# Nanobody substitutions against a DUF91 domain-containing protein

The target is a DUF91 domain-containing protein from a marine sediment metagenome.

Target sequence: MPQEFTHLLPLERPIWARYLAATTEEFLSLVYDLHLGEGAPVDPALSTGTQAIIAAVSRKRVDVIGETASSIIIFEVKPRAGMGAMGQLLNYRALYLRERRPTKPLRMMVVCERVEPDVTRTYGQYGIEIALV

Starting nanobody, numbered sequentially like the target: QVQLQESGGGLVQAGGSLRLSCAKSGRNSRLHKVGWFRQAPGKEREFVAAINSVVRTTNYADSVKGRFTILRDKGMNTAYLQMNSLEPEDTAVYYCAADFIIVGPLTKFSFWGQGTQVTVSS

A model of the two together, with the target as the first chain:
């Protein structure tokens, strides 16, 4: 099981595994490590191959995208849910909407084992779900 | 995976008190978001009370406000429903519910106990 999620950090793998074991969501698909956005500006003097590599490795990477019958969920997996994960999810949502133009409602969720003080209201206001596993 | 077990149900006279308990089978997971629901014969299951310790909210159905109190232990392994001033209309099967989605656009409970019978005699 942990080796199936090598794209996640070592601390994130068991958190994601616990979520999958507990969730009642019925996923039609799970996509890991989806790259979004254009990435960092690259030096045009570099070879075309090197420019492509730099752009690819610098693009934003979404931990997990899950599709259910009724929705698409952008997941961030963290030991601790804080302001950083909130910013990541909001940015991923904007990029996903622009690049993929989904027809299903797009949801955002952080999967974590701890929550920072004083962030839960703001998560709720931005429509970001918190799964505490 | 997650299993909830209610206890503390039984027969009580009108005006009496009863305390229901809800515990997760085993240990390790804390009960951050817990709800109590009840269902009388031939009726829809109805909300009674809920507590969310992460968001710091407590909610009660109007029919039980001032009579029922949702509580939890210091370790947050067990939640309770203290029911005072019981009436025959409180007769129902009471269910504990919990969820690990502690912030979301809709309040949902993913895990349910099997229920405990409360009977209030007049």
């Amino acid at each position: 099981m942990p080796q199936e999620f090598t794209h996640l950090l070592p601390l994130e793998r068991p958190i994601w595994a616990r979520y999958l074991a507990a969730t009642t969501e019925e996923f039609l698909s799970l996509v890991y490590d989806l790259h979004l956005g254009e990435g960092a500006p690259v030096d045009p003097a570099l070879s075309t191959g090197t420019q492509a590599i730099i752009a690819a490795v610098s693009r934003k990477r979404v931990d997990v995208i899950g599709e259910t019958a009724s929705s698409i969920i952008i997941f961030e997996v963290k030991p601790r849910a804080g302001m950083g994960a909130m910013g990541q999810l909001l940015n991923y949502r904007a990029l996903y909407l622009r690049e993929r133009r989904p027809t299903k409602p797009l949801r955002m969720m952080v999967v974590c084992e701890r929550v920072e003080p004083d962030v839960t209201r703001t998560y709720g206001q931005y429509g970001i779900e918190i799964a505490l596993v | 995976q997650v299993q909830l077990q209610e206890s503390g149900g039984g027969l009580v006279q009108a005006g009496g008190s009863l305390r229901l308990s809800c515990a997760k089978s085993g240990r390790n997971s804390r009960l951050h978001k817990v709800g109590w629901f009840r269902q009388a014969p031939g009726k829809e299951r109805e909300f009674v009370a809920a507590i969310n310790s992460v968001v710091r909210t407590t909610n009660y159905a109007d029919s039980v406000k001032g009579r029922f109190t949702i509580l939890r232990d210091k370790g947050m392994n067990t939640a309770y429903l203290q029911m005072n001033s019981l009436e025959p209309e409180d007769t129902a099967v009471y269910y504990c519910a919990a969820d690990f989605i502690i912030v979301g656009p809709l309040t949902k409970f993913s895990f349910w106990g099997q229920g405990t019978q409360v009977t209030v005699s007049s």

All structures and effects on binding described here come from computation, not from laboratory measurement.

## H to I at position 32, G to D at position 104

In the binder, H32 of CDR1 rests against target L132, and G104 of CDR3 grazes target E129. Replacing both brings a large predicted loss, and the starting design remains the parent. The candidate has no reliable modelled pose. Aspartate could be repelled by E129, but either substitution may be responsible.

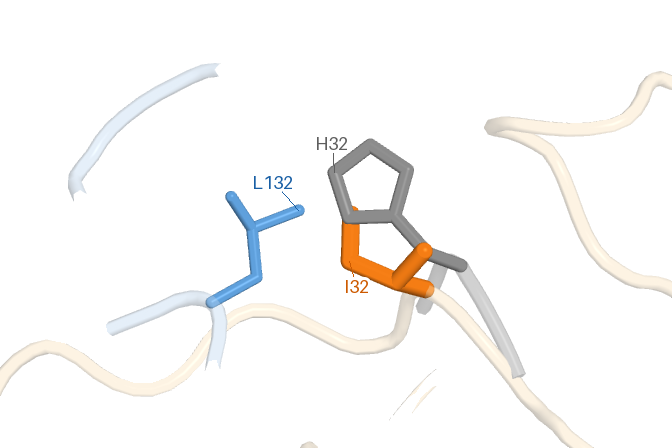
H to I at binder position 32 beside target L132, with the old side chain gray, the new one orange and target residues blue. Dashes in these pictures mark polar contacts in a single prediction; the text counts only contacts that most of the models share.

## V to Y at position 55, G to P at position 104

Binder V55, in CDR2, only brushes target T120, much as G104 does E129. The predicted loss is large, so the parent stays. No trustworthy complex emerges. Tyrosine may be too bulky beside the helix carrying T120, or proline may restrict a backbone that needs glycine's freedom.

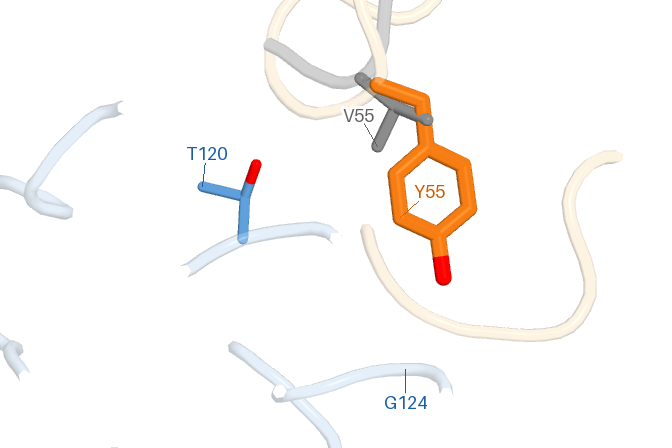
V to Y at binder position 55, with target T120 and G124.

## I to N at position 101, G to Y at position 104

Binder I101, in CDR3, lies against the target's strand residues M109 and A131, while G104 skims E129. This pair gives a large predicted loss and is dropped. Its placement is too uncertain to show contacts. Asparagine may suit that nonpolar surface poorly. Glycine has also been replaced in each candidate without a dependable pose, though never on its own.

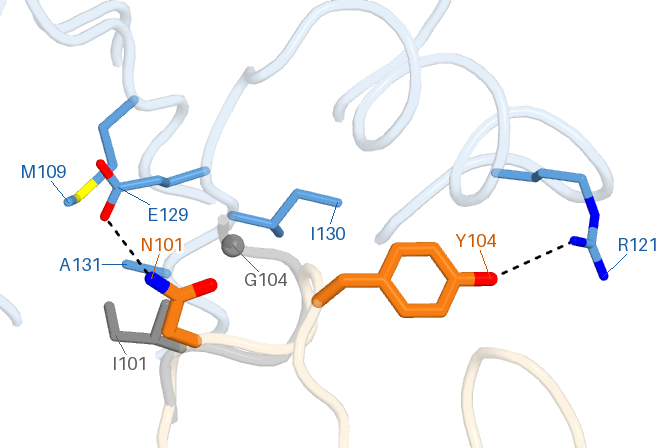
I to N at binder position 101 and G to Y at position 104, with target M109, R121, E129, I130 and A131.

## V to L at position 55, F to W at position 100

Binder V55 has only its slight contact with T120. F100, in CDR3, nestles among target Y19, A22, T23, A131 and V133 and forms a backbone hydrogen bond with L132. A large predicted loss follows, leaving the parent in place.

L55 presses on T120. W100 keeps the backbone bond but gives up T23 and A131, and binder I101 leaves M109. The larger ring may fit poorly between the target's helix and strand, although leucine could share the blame.

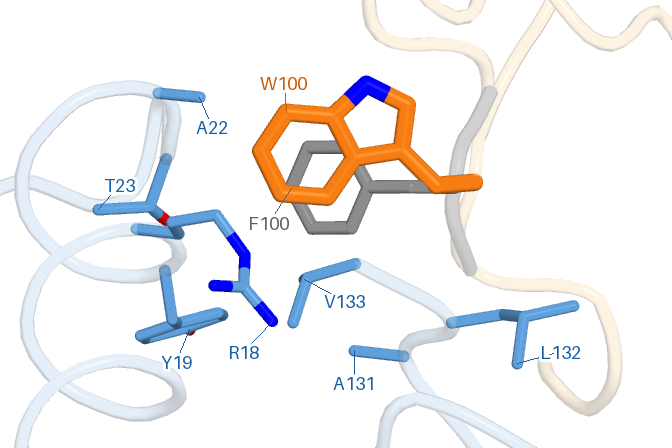
F to W at binder position 100, with target Y19, A22, T23, A131, L132 and V133.

## V to T at position 55

Binder V55, at the edge of contact with target T120, is now changed alone. The result is a predicted gain, and this candidate becomes the parent. T55 settles against T120, while binder K108 comes near the similarly charged target R107. Threonine keeps valine's compact, branched shape and adds a hydroxyl, but no new hydrogen bond appears, so the cause of the gain is uncertain.

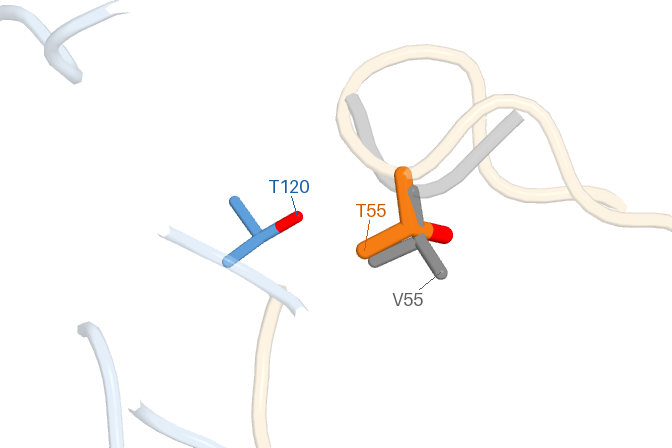
V to T at binder position 55, with target T120.

## T to Y at position 55, F to Y at position 100

Binder T55 sits against target T120, and F100 fills the site lined by Y19, A22, T23, A131 and V133. The tyrosine pair produces a large predicted loss and is set aside. The model finds no convincing arrangement. Position 55 may lack room for a ring, or the largely nonpolar site around position 100 may not accept a hydroxyl.

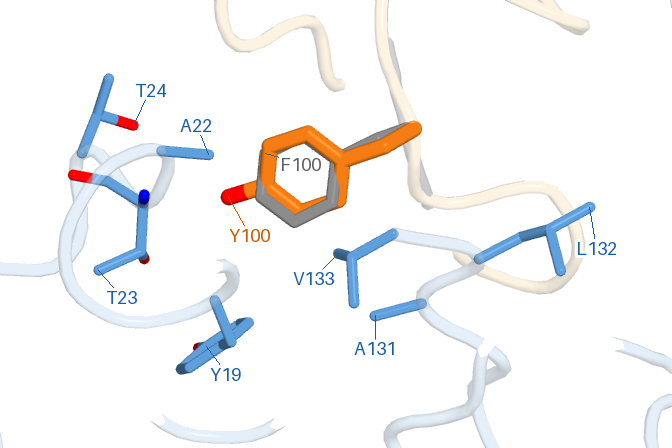
F to Y at binder position 100, with target Y19, A22, T23, T24, A131, L132 and V133.

## H to Y at position 32, F to Y at position 111

Binder H32 leans on target L132. F111, in CDR3, initially lies against A22 but contacts T24 in this parent. Together the substitutions yield a predicted gain, and both are carried forward.

Y32 keeps the L132 contact, and Y111 forms a hydrogen bond with the backbone of A22. Binder I101 loses M109, so that contact seems dispensable. The new bond is a plausible source of the gain, but a larger ring against L132 could also help.

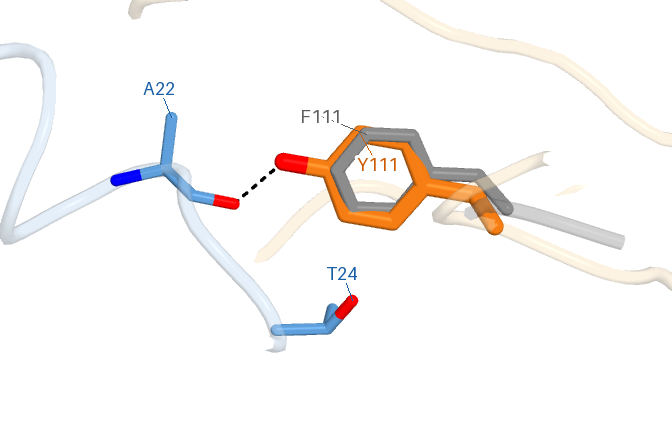
F to Y at binder position 111, with target A22 and T24.

## V to T at position 103, Y to F at position 111

Binder V103, in CDR3, contacts target T120, Y123 and I130 and pairs its backbone with I130. Y111 supplies the hydrogen bond to A22. This candidate shows a predicted loss, and the parent is kept.

T103 still touches and hydrogen-bonds to I130 but loses T120 and Y123. F111, lacking the hydroxyl, returns to resting on T24. Elsewhere, binder I101 regains M109, while K108 loses both a salt bridge to target E25 and its proximity to R107. Poorer nonpolar contact at 103 and the missing A22 bond are both likely costs, and this pair cannot separate them.

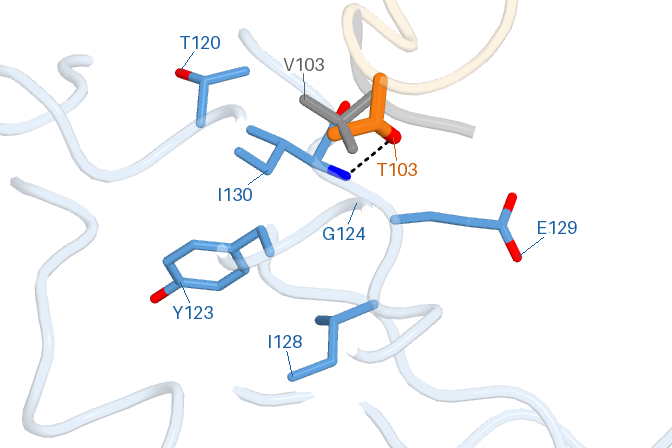
V to T at binder position 103, with target T120, Y123, G124, I128, E129 and I130.

## S to I at position 29

Binder S29, in CDR1, has no lasting contact with the target. Isoleucine brings a predicted gain and joins the parent. I29 just reaches target A22. It may cover a little nonpolar surface there or steady CDR1, but so light a contact hardly explains the result.

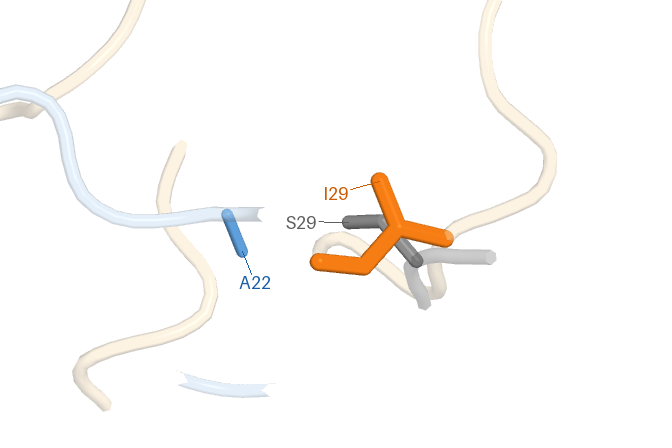
S to I at binder position 29, with target A22.

## L to E at position 106

Binder L106, in CDR3, makes no consistent target contact. Predicted binding is essentially unchanged, and the parent retains leucine. E106 also stays clear of the target, though neighbouring binder P105 now rests on target E129. Lying outside the interface probably lets this position tolerate a charge.

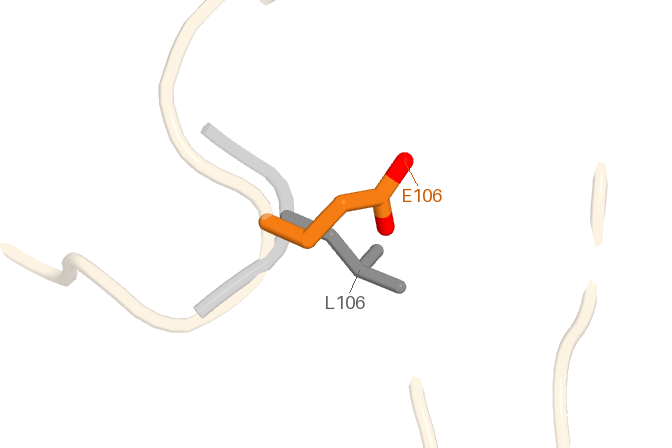
L to E at binder position 106, with no target residue close enough to draw.

## I to V at position 102

Binder I102, in CDR3, pairs its backbone with target I130 and lays its side chain against I130 and L132. The prediction hardly moves, so isoleucine stays. V102 preserves all these interactions. Both residues are β-branched and suit an extended backbone, which suggests that isoleucine's extra carbon adds little.

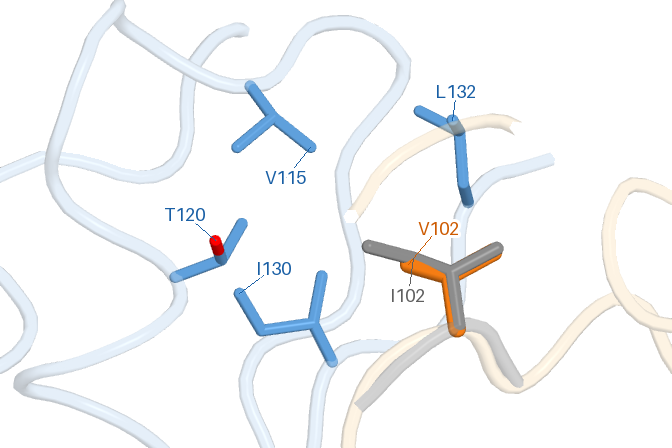
I to V at binder position 102, with target V115, T120, I130 and L132.

## S to D at position 110

Binder S110, in CDR3, lightly touches T24 in a target loop. Aspartate causes a large predicted loss and is not kept. Yet D110 sits against T24 and hydrogen-bonds to it, and binder I101 recovers M109. These contacts do not explain the loss. Possible costs are stripping water from the carboxylate or placing it near the loop's acidic E25.

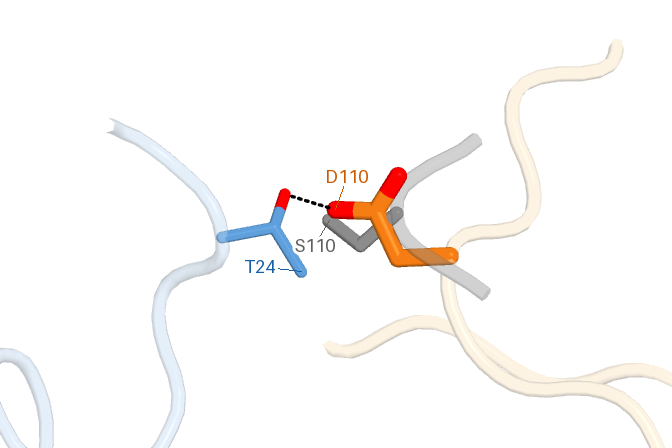
S to D at binder position 110, with target T24.

## T to V at position 55

Binder T55 contacts target T120, and this substitution restores the starting residue. There is no appreciable predicted gain or loss, and the parent keeps threonine. In this background valine also lies against T120. Compact shape therefore seems to matter more than the hydroxyl, and threonine's earlier advantage may depend on the rest of the sequence.

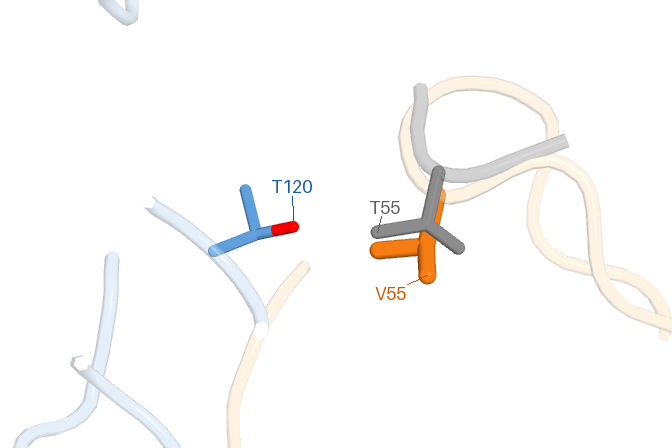
T to V at binder position 55, with target T120.

## I to R at position 29

Binder I29 makes glancing contact with target A22. The outcome is a predicted loss, so isoleucine remains. R29 instead hydrogen-bonds to the backbone of target R18. That bond may not repay the cost of fixing a long, charged side chain near another arginine. With serine also behind isoleucine, nonpolar character appears to help here.

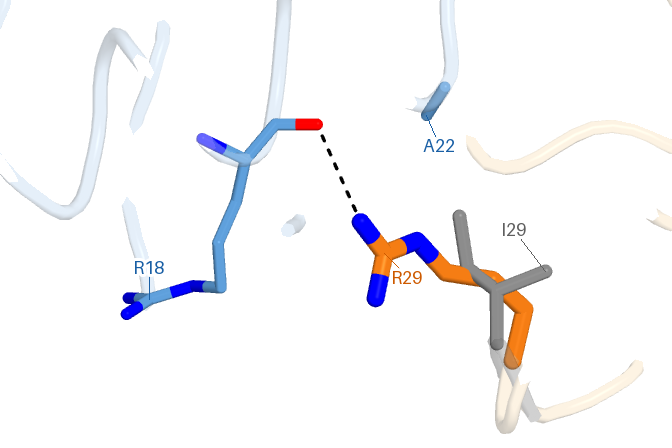
I to R at binder position 29, with target R18 and A22.

## S to T at position 53

Binder S53, in CDR2, has no persistent contact with the target. The candidate comes out level with the parent in predicted binding and is not adopted. T53 makes no regular contact either, so its added methyl group probably has nothing on the target to engage.

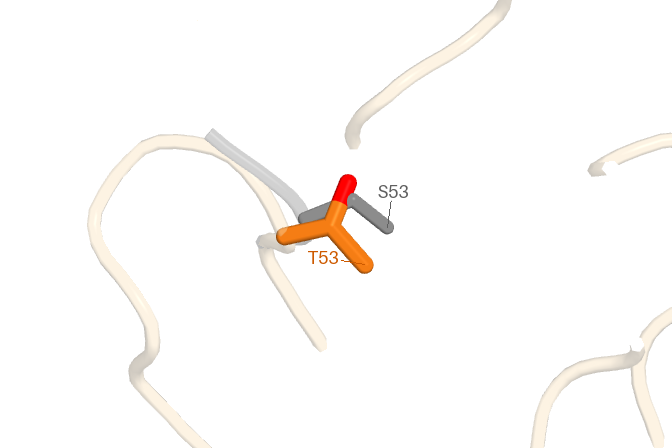
S to T at binder position 53, with no target residue close enough to draw.

## K to S at position 108

Binder K108, in CDR3, forms a salt bridge with target E25 while lying near positively charged R107. Serine leaves predicted binding about the same, and lysine is retained. S108 has no stable target contact. Attraction and repulsion may roughly cancel for lysine, so removing both changes little.

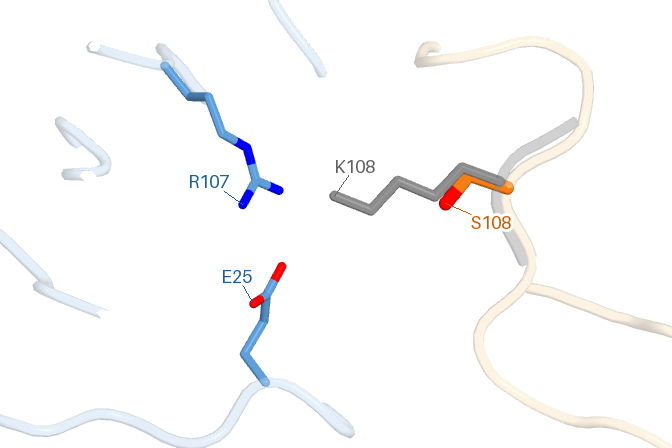
K to S at binder position 108, with target E25 and R107.

## The resulting design and what the target favors

The best design carries S to I at position 29, H to Y at position 32, V to T at position 55 and F to Y at position 111. It shows a large predicted gain over the start, with a confidently modelled interface.

Final sequence: QVQLQESGGGLVQAGGSLRLSCAKSGRNIRLYKVGWFRQAPGKEREFVAAINSVTRTTNYADSVKGRFTILRDKGMNTAYLQMNSLEPEDTAVYYCAADFIIVGPLTKFSYWGQGTQVTVSS

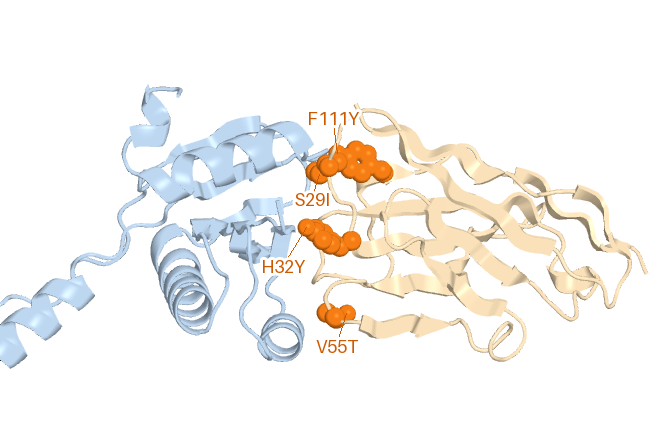
The whole final complex, with the target pale blue, the binder pale orange and side chains that differ from the start as orange spheres.

The predictions favor a nonpolar CDR3 stretch at binder positions 100 to 103, hydrogen-bonded through its backbone to the target strand at I130 and L132. They favor keeping F100 between that strand and the Y19–A22 helix, I101 against A131, isoleucine or valine at 102, and V103 against T120, Y123 and I130.

Around this core, they favor tyrosines at binder positions 32 and 111, introduced as a pair, which meet target L132 and the A22 backbone respectively. Isoleucine is preferred at 29, and compact threonine or valine at 55. The substitutions tried at 53, 106 and 108 make little predicted difference.

The clearest choices to avoid are aspartate at binder position 110 and arginine at 29, each a predicted loss despite a new hydrogen bond. Larger rings at 100, polar residues at 101 or 103, bulkier side chains at 55, isoleucine at 32 and replacements for G104 also warrant caution, though their predicted losses all come from paired substitutions.